# Substitutions in a minibinder against a putative pterin-4-alpha-carbinolamine dehydratase

The target is a putative pterin-4-alpha-carbinolamine dehydratase from a Nitrososphaerota archaeon.

Target sequence: MSVVKLLTKAKIESELKELDGWKLDRDFITKTFEFKTFMAGIRFVNDVAQIAEEEEHHPDIHIRYTTIRLSIQTHSEGGVTEWDIGLARRIENFLHQNPVTMR

Starting binder sequence: SNMTPEERLEMVIVETSKIIEYARELRNASPEERKDLLEVIERLIENVEERIAEGSPEERPVFEALLRRAEEVVAAQ

Predicted structure:
């Protein structure tokens, strides 16, 4: 949609089919990651931070011990855009290429 | 759920501003674009209505006024 930056629910759900574990939560897309150790979770957070800086788009990052939850939206648009989907995809591509990071 | 009053107001302002922006685009939208615009407008309205329901007595009249104005623009299209 070249005119509308916010994605429809249908478009978001279609994109999320290829992003395992990501779900639509009102006006955010979210995923929760579980780690065996606190430091593995912190390493993941640093990797996500680096990706976010490169994309110039940043998630909310919630750290609870070994549980990390990412929530992404485009605040200036009031919801989920292609930019948010792109960030989630970048994070998943990184994890696919670096599986030991999760384990 | 941990938003400050200022952050809640900012979100309502952003949401209602986007409602107005998309409503004005309806006049020139193709049938498919119009369908997508109306879907996004409806979702934004629902988000604001939820913030109104959760709002303090001080917040609710302000949020309601912002939504009412945006809905007037939608109705005019």
């Amino acid at each position: 949609m070249s005119v509308v930056k916010l994605l429809t629910k249908a478009k978001i759900e279609s994109e999320l089919k290829e992003l395992d574990g990501w779900k639509l939560d009102r006006d955010f897309i979210t995923k929760t990651f579980e780690f065996k150790t606190f430091m593995a979770g912190i390493r993941f957070v640093n990797d996500v931070a680096q990706i976010a800086e490169e994309e110039e788009h940043h998630p909310d990052i919630h750290i609870r011990y070994t549980t990390i939850r990412l929530s992404i939206q485009t605040h200036s648009e009031g919801g989920v855009t292609e930019w948010d989907i792109g960030l989630a995809r970048r994070i998943e591509n990184f994890l696919h290429q670096n599986p030991v990071t999760m384990r | 759920s941990n938003m400050t009053p200022e952050e809640r107001l900012e979100m309502v302002i952003v949401e209602t501003s986007k409602i107005i922006e998309y409503a004005r685009e309806l006049r020139n939208a193709s049938p498919e674009e119009r369908k997508d615009l109306l879907e996004v407008i409806e979702r934004l309205i629902e988000n604001v209505e939820e913030r109104i329901a959760e709002g303090s007595p001080e917040e609710r009249p302000v949020f309601e006024a912002l939504l009412r104005r945006a809905e007037e623009v939608v109705a005019a299209q």

All structures here, and all effects on binding, are computed rather than measured.

Round 1. Glu39Tyr replaces a glutamate in the binder's second helix that rests against target Thr8. It yields a binder predicted to grip the target far less firmly than the starting design, which is kept. No reliable bound arrangement emerges, so contacts cannot explain the loss. One possibility is that an acidic side chain suits this spot near target Lys9 better than a bulky, neutral ring.

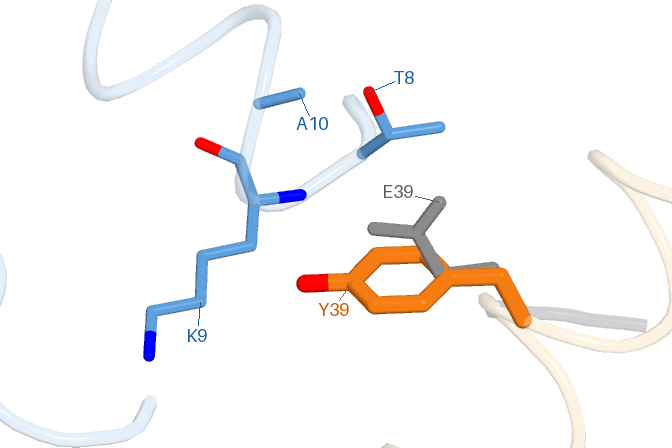
Glu39Tyr laid onto the earlier design's pose, with the old side chain in gray, the new one in orange, and target Thr8, Lys9 and Ala10 in blue. Each close-up shows one of several predicted models, with close polar atoms joined by dashes; the text follows the consensus of the predictions, so the two can differ.

Round 2. Glu25Lys changes a first-helix residue with no lasting target contact, and Asn47Arg a second-helix residue that grazes target Arg26, Asp27 and Gly78. Carrying both, the binder forms an interaction computed to be far weaker than that of the starting design. Its placement on the target becomes uncertain. The new arginine may crowd or repel target Arg26, but either substitution could be responsible.

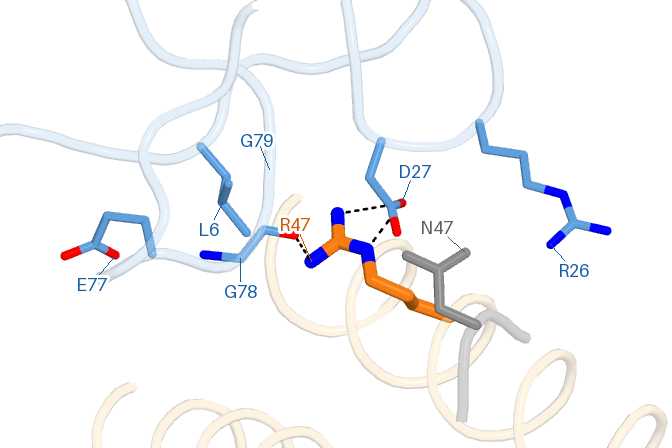
Asn47Arg, with target residues including Arg26, Asp27 and Gly78.

Round 3. Glu10Ser shortens a first-helix side chain that lies against target His75. The substitution is worth a look, because it leaves predicted binding about where it was. Serine makes no consistent contact, which suggests that the glutamate's contact with the histidine contributes little. The starting design remains the best so far.

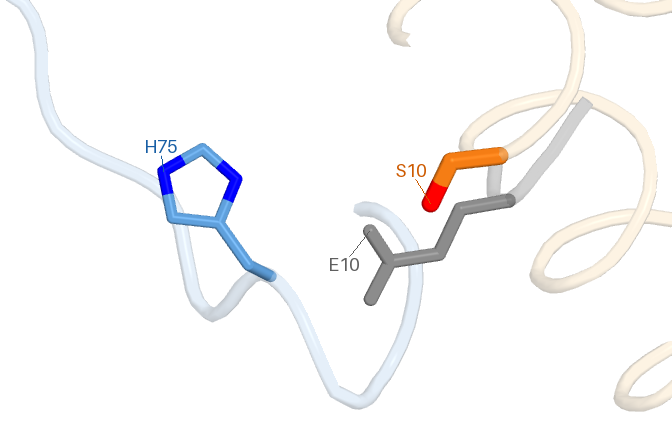
Glu10Ser, with target His75.

Round 4. Glu10Lys and Glu39Lys reverse the charges of the binder residues that meet target His75 and Thr8, respectively. The pair yields a binder expected to hold the target far less firmly than the starting design. The model cannot place it with confidence. Repulsion between binder Lys39 and target Lys9 would fit round 1, although the effect of Glu10Lys cannot be separated out.

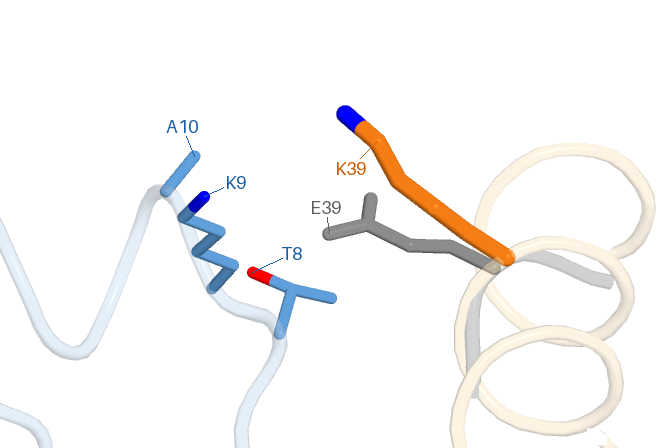
Glu39Lys laid onto the earlier design's pose, with target Thr8, Lys9 and Ala10.

Round 5. Glu15Gln removes a negative charge in the first helix that sits close to the equally negative target Asp27. Carrying it, the binder forms a predicted interaction far stronger than that of the starting design. Binder Gln15 hydrogen-bonds to target Asp27 and to the backbone of target Gly78, and also nestles against that glycine. An amide is about the size of a carboxylate but can donate hydrogen bonds, so it probably turns a repulsion into an attraction without needing more room. This becomes the best design so far, and Gln15 is carried forward.

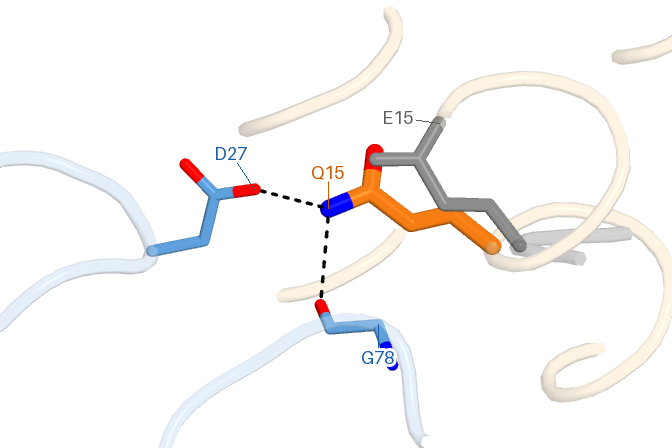
Glu15Gln, with target Asp27 and Gly78.

Round 6. Glu39Asp and Arg51Tyr both alter the second helix, where Glu39 touches target Thr8 and Arg51 forms a salt bridge with target Asp27, close to the like charge of target Arg26. The pair is worth a look, because it impairs modelled binding relative to the best design so far. Binder Asp39 keeps the threonine contact, while Tyr51 lies against target Arg26 and Asp27 and hydrogen-bonds to the latter. The lost salt bridge is a plausible cause, though this round does not isolate it.

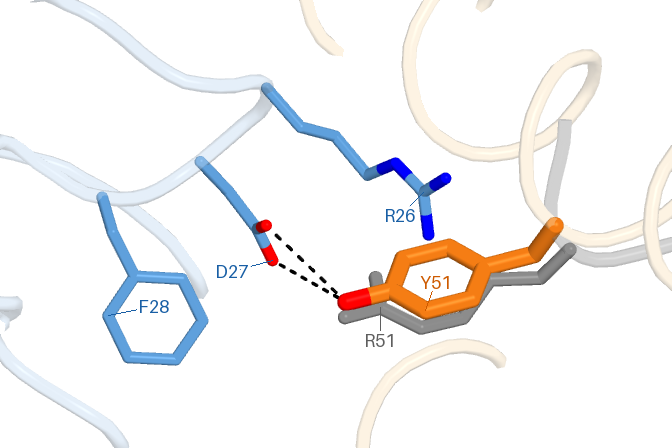
Arg51Tyr, with target Arg26, Asp27 and Phe28.

Round 7. Lys18Arg replaces the first-helix lysine that forms a salt bridge with target Glu77, and Asp36Gln a second-helix residue that brushes target Thr8. Together they yield a binder predicted to grip less firmly than the best design so far. Binder Arg18 keeps the bridge and adds a hydrogen bond to the backbone of target Ser76, while Gln36 just reaches target Val4. Elsewhere, binder Val40 loses its contact with target Thr8. That may matter, but the contacts give no clear explanation.

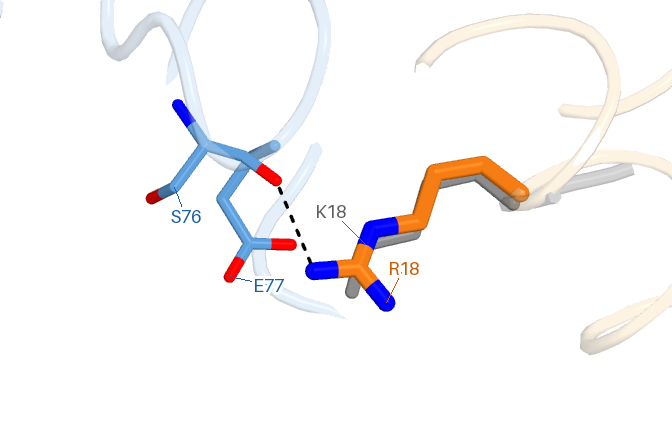
Lys18Arg, with target Ser76 and Glu77.

Round 8. Ser17Thr alters a first-helix residue without a regular target partner, and Val40Ser replaces a second-helix valine seated against target Val4, Leu6 and Thr8. With both, the binder's computed interaction is far weaker than that of the best design so far. Ser40 only skims target Lys5 and Leu6, and binder Tyr22 and Leu37 both let go of target Val4. New contacts appear, including a hydrogen bond from binder Tyr22 to target Glu77, but apparently cannot make up for the lost hydrophobic packing. The share of Ser17Thr is not separated here.

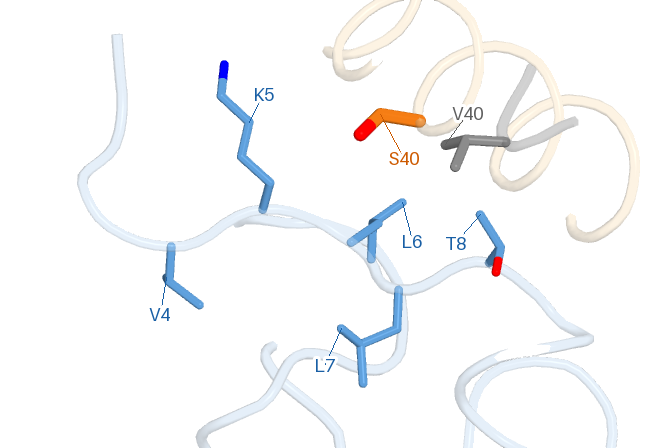
Val40Ser, with target Val4, Lys5, Leu6, Leu7 and Thr8.

Round 9. Met11Arg puts a charge in place of a first-helix methionine that lies against target His75 and Gly78. It merits a look, because it lowers predicted binding relative to the best design so far. Arg11 touches target Phe28 and forms a salt bridge with target Asp27, while binder Arg51 loses its own bridge to that aspartate. The arginines seem to compete for the same partner, so the binder may be giving up the methionine's packing merely to relocate a salt bridge.

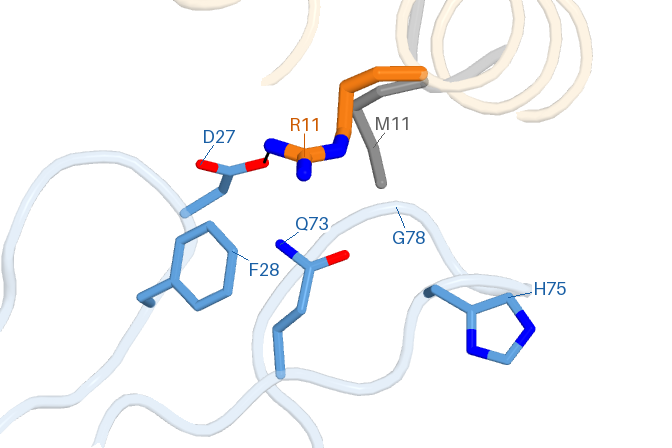
Met11Arg, with target Asp27, Phe28, Gln73, His75 and Gly78.

Round 10. Arg51Tyr, now alone, removes the arginine paired with target Asp27. It yields a binder expected to grip less firmly than the best design so far. The tyrosine again contacts target Arg26 and hydrogen-bonds to target Asp27, and binder Glu50 gains packing against that arginine. A neutral hydrogen bond seems a poor exchange for the salt bridge, even with a nearby repulsion removed. This substitution could by itself account for round 6.

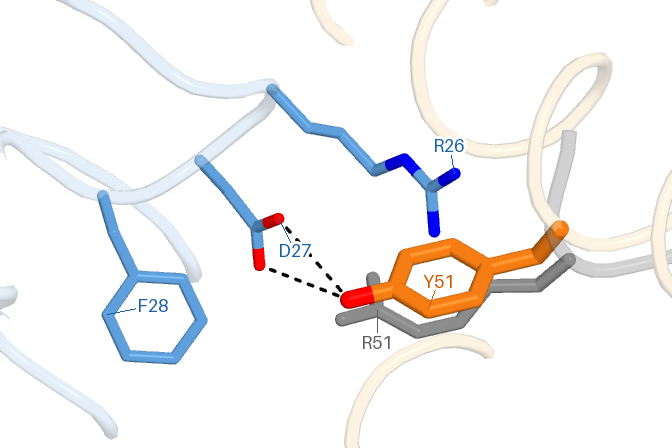
Arg51Tyr, with target Arg26, Asp27 and Phe28.

Round 11. Val40Ser, also alone, removes the valine that meets target Val4, Leu6 and Thr8. Carrying it, the binder forms a modelled interaction far weaker than that of the best design so far. As in round 8, serine makes only glancing contact with target Lys5 and Leu6, and binder Tyr22 and Leu37 lose target Val4, so Ser17Thr is not needed for the loss. The valine probably anchors a hydrophobic cluster that a small polar side chain cannot hold together.

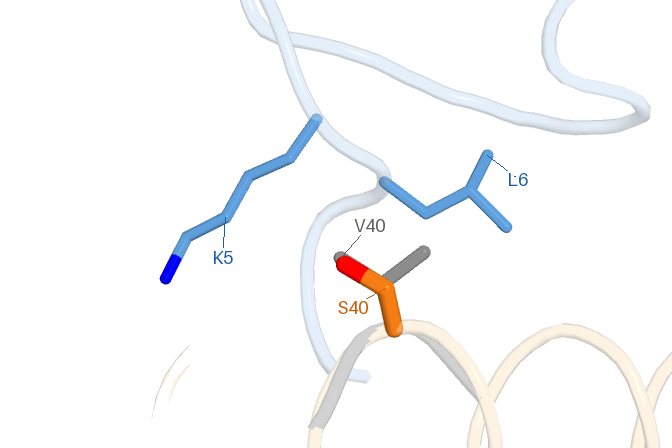
Val40Ser, with the old binder laid onto the new pose beside target Lys5 and Leu6.

Round 12. Asn28Lys adds a positive charge at a first-helix position that has no stable contact with the target. It is worth a look, because it hardly moves predicted binding. The lysine finds no lasting partner either, as would be expected outside the interface. The best design so far keeps its asparagine.

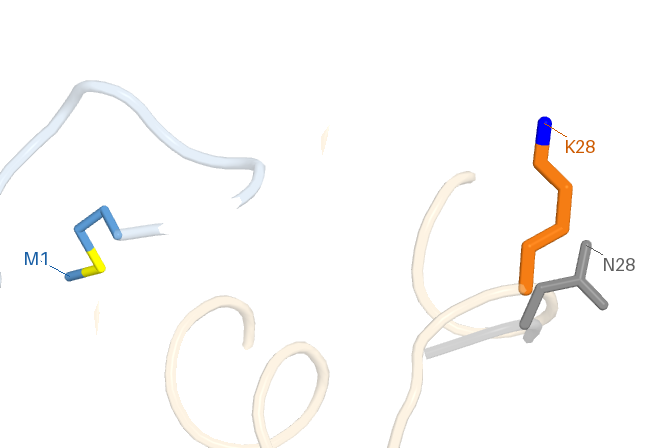
Asn28Lys, with target Met1.

Round 13. Lys18Arg and Val40Ser change both the binder's salt bridge partner for target Glu77 and the valine against target Val4, Leu6 and Thr8. They yield a binder computed to grip far less firmly than the best design so far. There is no dependable complex from which to read contacts. Val40Ser alone causes a large predicted loss, and the arginine evidently does not rescue it.

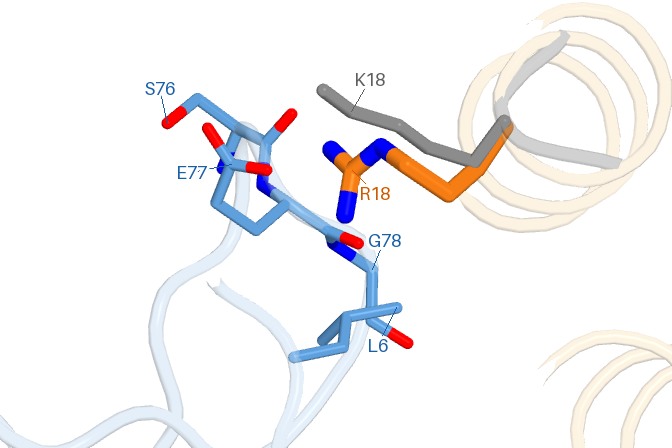
Lys18Arg laid onto the earlier design's pose, with target Leu6, Ser76, Glu77 and Gly78.

Round 14. Asn47Tyr places an aromatic ring where the second-helix asparagine now rests against target Arg26. With it, the binder forms an interaction predicted to be far weaker than that of the best design so far. Tyr47 contacts target Arg26 and Asp27, while binder Arg43 moves its hydrogen bond from the backbone of target Arg26 to that of target Leu7. The ring may be too large to fit without disturbing its neighbors, which would also be consistent with the arginine tried in round 2.

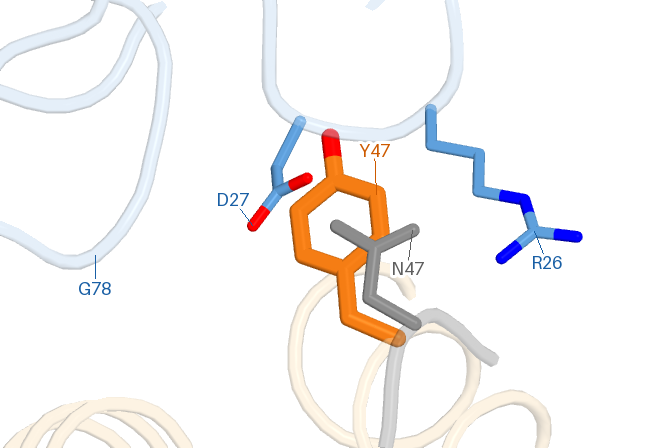
Asn47Tyr, with target Arg26, Asp27 and Gly78.

Round 15. Lys18Leu puts a nonpolar side chain in place of the lysine that lies along target Glu77 and pairs with its charge. It deserves a look, because it severely impairs computed binding compared with the best design so far. No trustworthy placement of the binder is found. Leucine cannot form the salt bridge and may leave the target's carboxylate against a greasy surface, a likely reason for the loss.

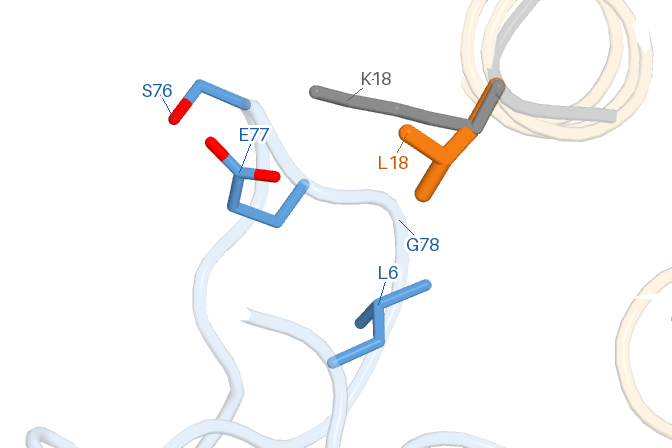
Lys18Leu laid onto the earlier design's pose, with target Leu6, Ser76, Glu77 and Gly78.

Round 16. Ser1Val changes the binder's first residue, which has no persistent target contact, and Arg51Tyr again removes the salt bridge to target Asp27. The pair yields a binder predicted to hold on less firmly than the best design so far. Val1 grazes target Asp25 and Arg69, while Tyr51 leans on target Arg26 and hydrogen-bonds to target Asp27. The outcome resembles that of Arg51Tyr alone, suggesting that the valine adds little.

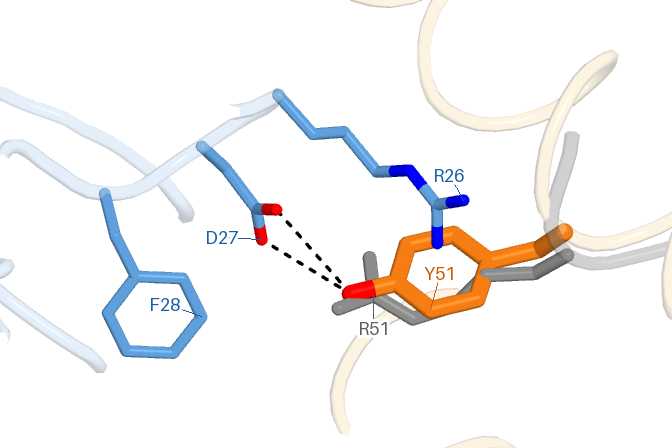
Arg51Tyr, with target Arg26, Asp27 and Phe28.

Round 17. Glu10His replaces a glutamate that now only brushes target His75, and Lys18Arg the lysine paired with target Glu77. Carrying both, the binder forms an interaction expected to be weaker than that of the best design so far. Binder His10 has no regular partner, and Arg18 again keeps the salt bridge and hydrogen-bonds to the backbone of target Ser76. These contacts do not explain the decline. Every variant with Arg18 has fared worse, which casts suspicion on it, but each also carries another substitution.

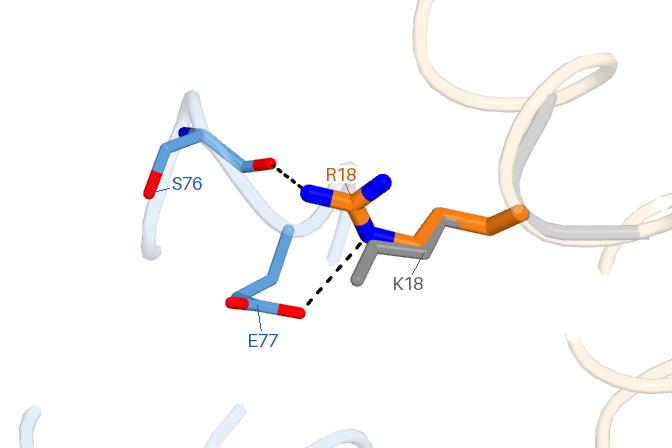
Lys18Arg, with target Ser76 and Glu77.

Round 18. Met3Leu alters a residue in the binder's opening loop with no lasting target contact, and Asn47Ile replaces the asparagine against target Arg26. The pair is worth a look, because it improves predicted binding over the best design so far. Ile47 sits against both Arg26 and Asp27 of the target, Leu3 finds no partner, and binder Met11 shifts from target His75 to target Gln73. Tyrosine reaches the same residues as isoleucine, so a more compact shape may be what counts. Asn47Ile is the likelier contributor, though it is not tested alone, and both substitutions are kept.

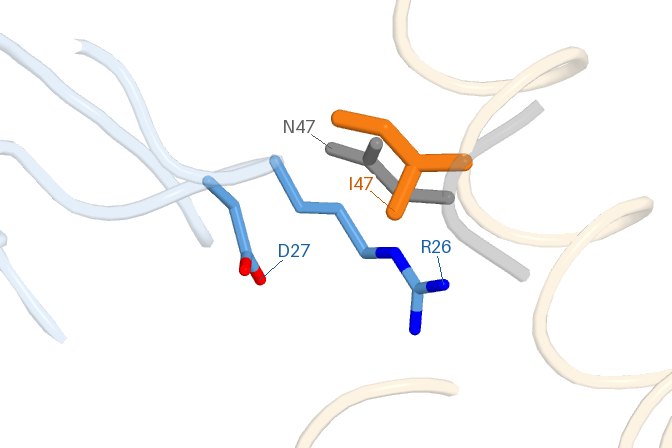
Asn47Ile, with target Arg26 and Asp27.

The best design overall carries Met3Leu, Glu15Gln and Asn47Ile. It is predicted to bind far better than the starting design, and its interface is modelled with confidence.

Final binder sequence: SNLTPEERLEMVIVQTSKIIEYARELRNASPEERKDLLEVIERLIEIVEERIAEGSPEERPVFEALLRRAEEVVAAQ

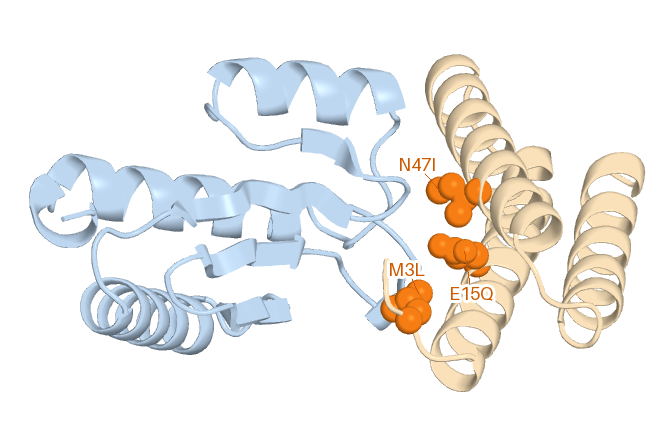
The whole final complex, with the target in pale blue, the binder in pale orange, and the side chains changed by Met3Leu, Glu15Gln and Asn47Ile as orange spheres.

The predictions favor a binder that complements the target loop bearing Arg26 and Asp27. The clearest gain comes from a neutral hydrogen-bond donor, glutamine, at binder position 15, facing target Asp27 and Gly78. Position 51 does better with an arginine that pairs with that aspartate than with tyrosine, and position 11 does better with methionine than with a potentially competing arginine. Position 47 appears to suit a compact hydrophobic side chain such as isoleucine. In the final model, binder Glu50 and Glu54 form salt bridges with target Arg26 and binder Arg43 hydrogen-bonds to its backbone, though none of these is tested by substitution.

Elsewhere, the predictions favor lysine at binder position 18, opposite target Glu77, and a hydrophobic side chain such as valine at position 40, against target Leu6 and Thr8. Binder Tyr22 and Leu44 also cover that leucine. An acidic residue looks safest at position 39, while serine at 10 and lysine at 28 make little predicted difference.

The predictions argue against a negative charge at binder position 15, a nonpolar residue such as leucine at 18, a small polar one at 40, and tyrosine at 39, 47 or 51. They also counsel against judging a substitution by the contacts it adds, since several variants gain a hydrogen bond or salt bridge and are still computed to bind more weakly.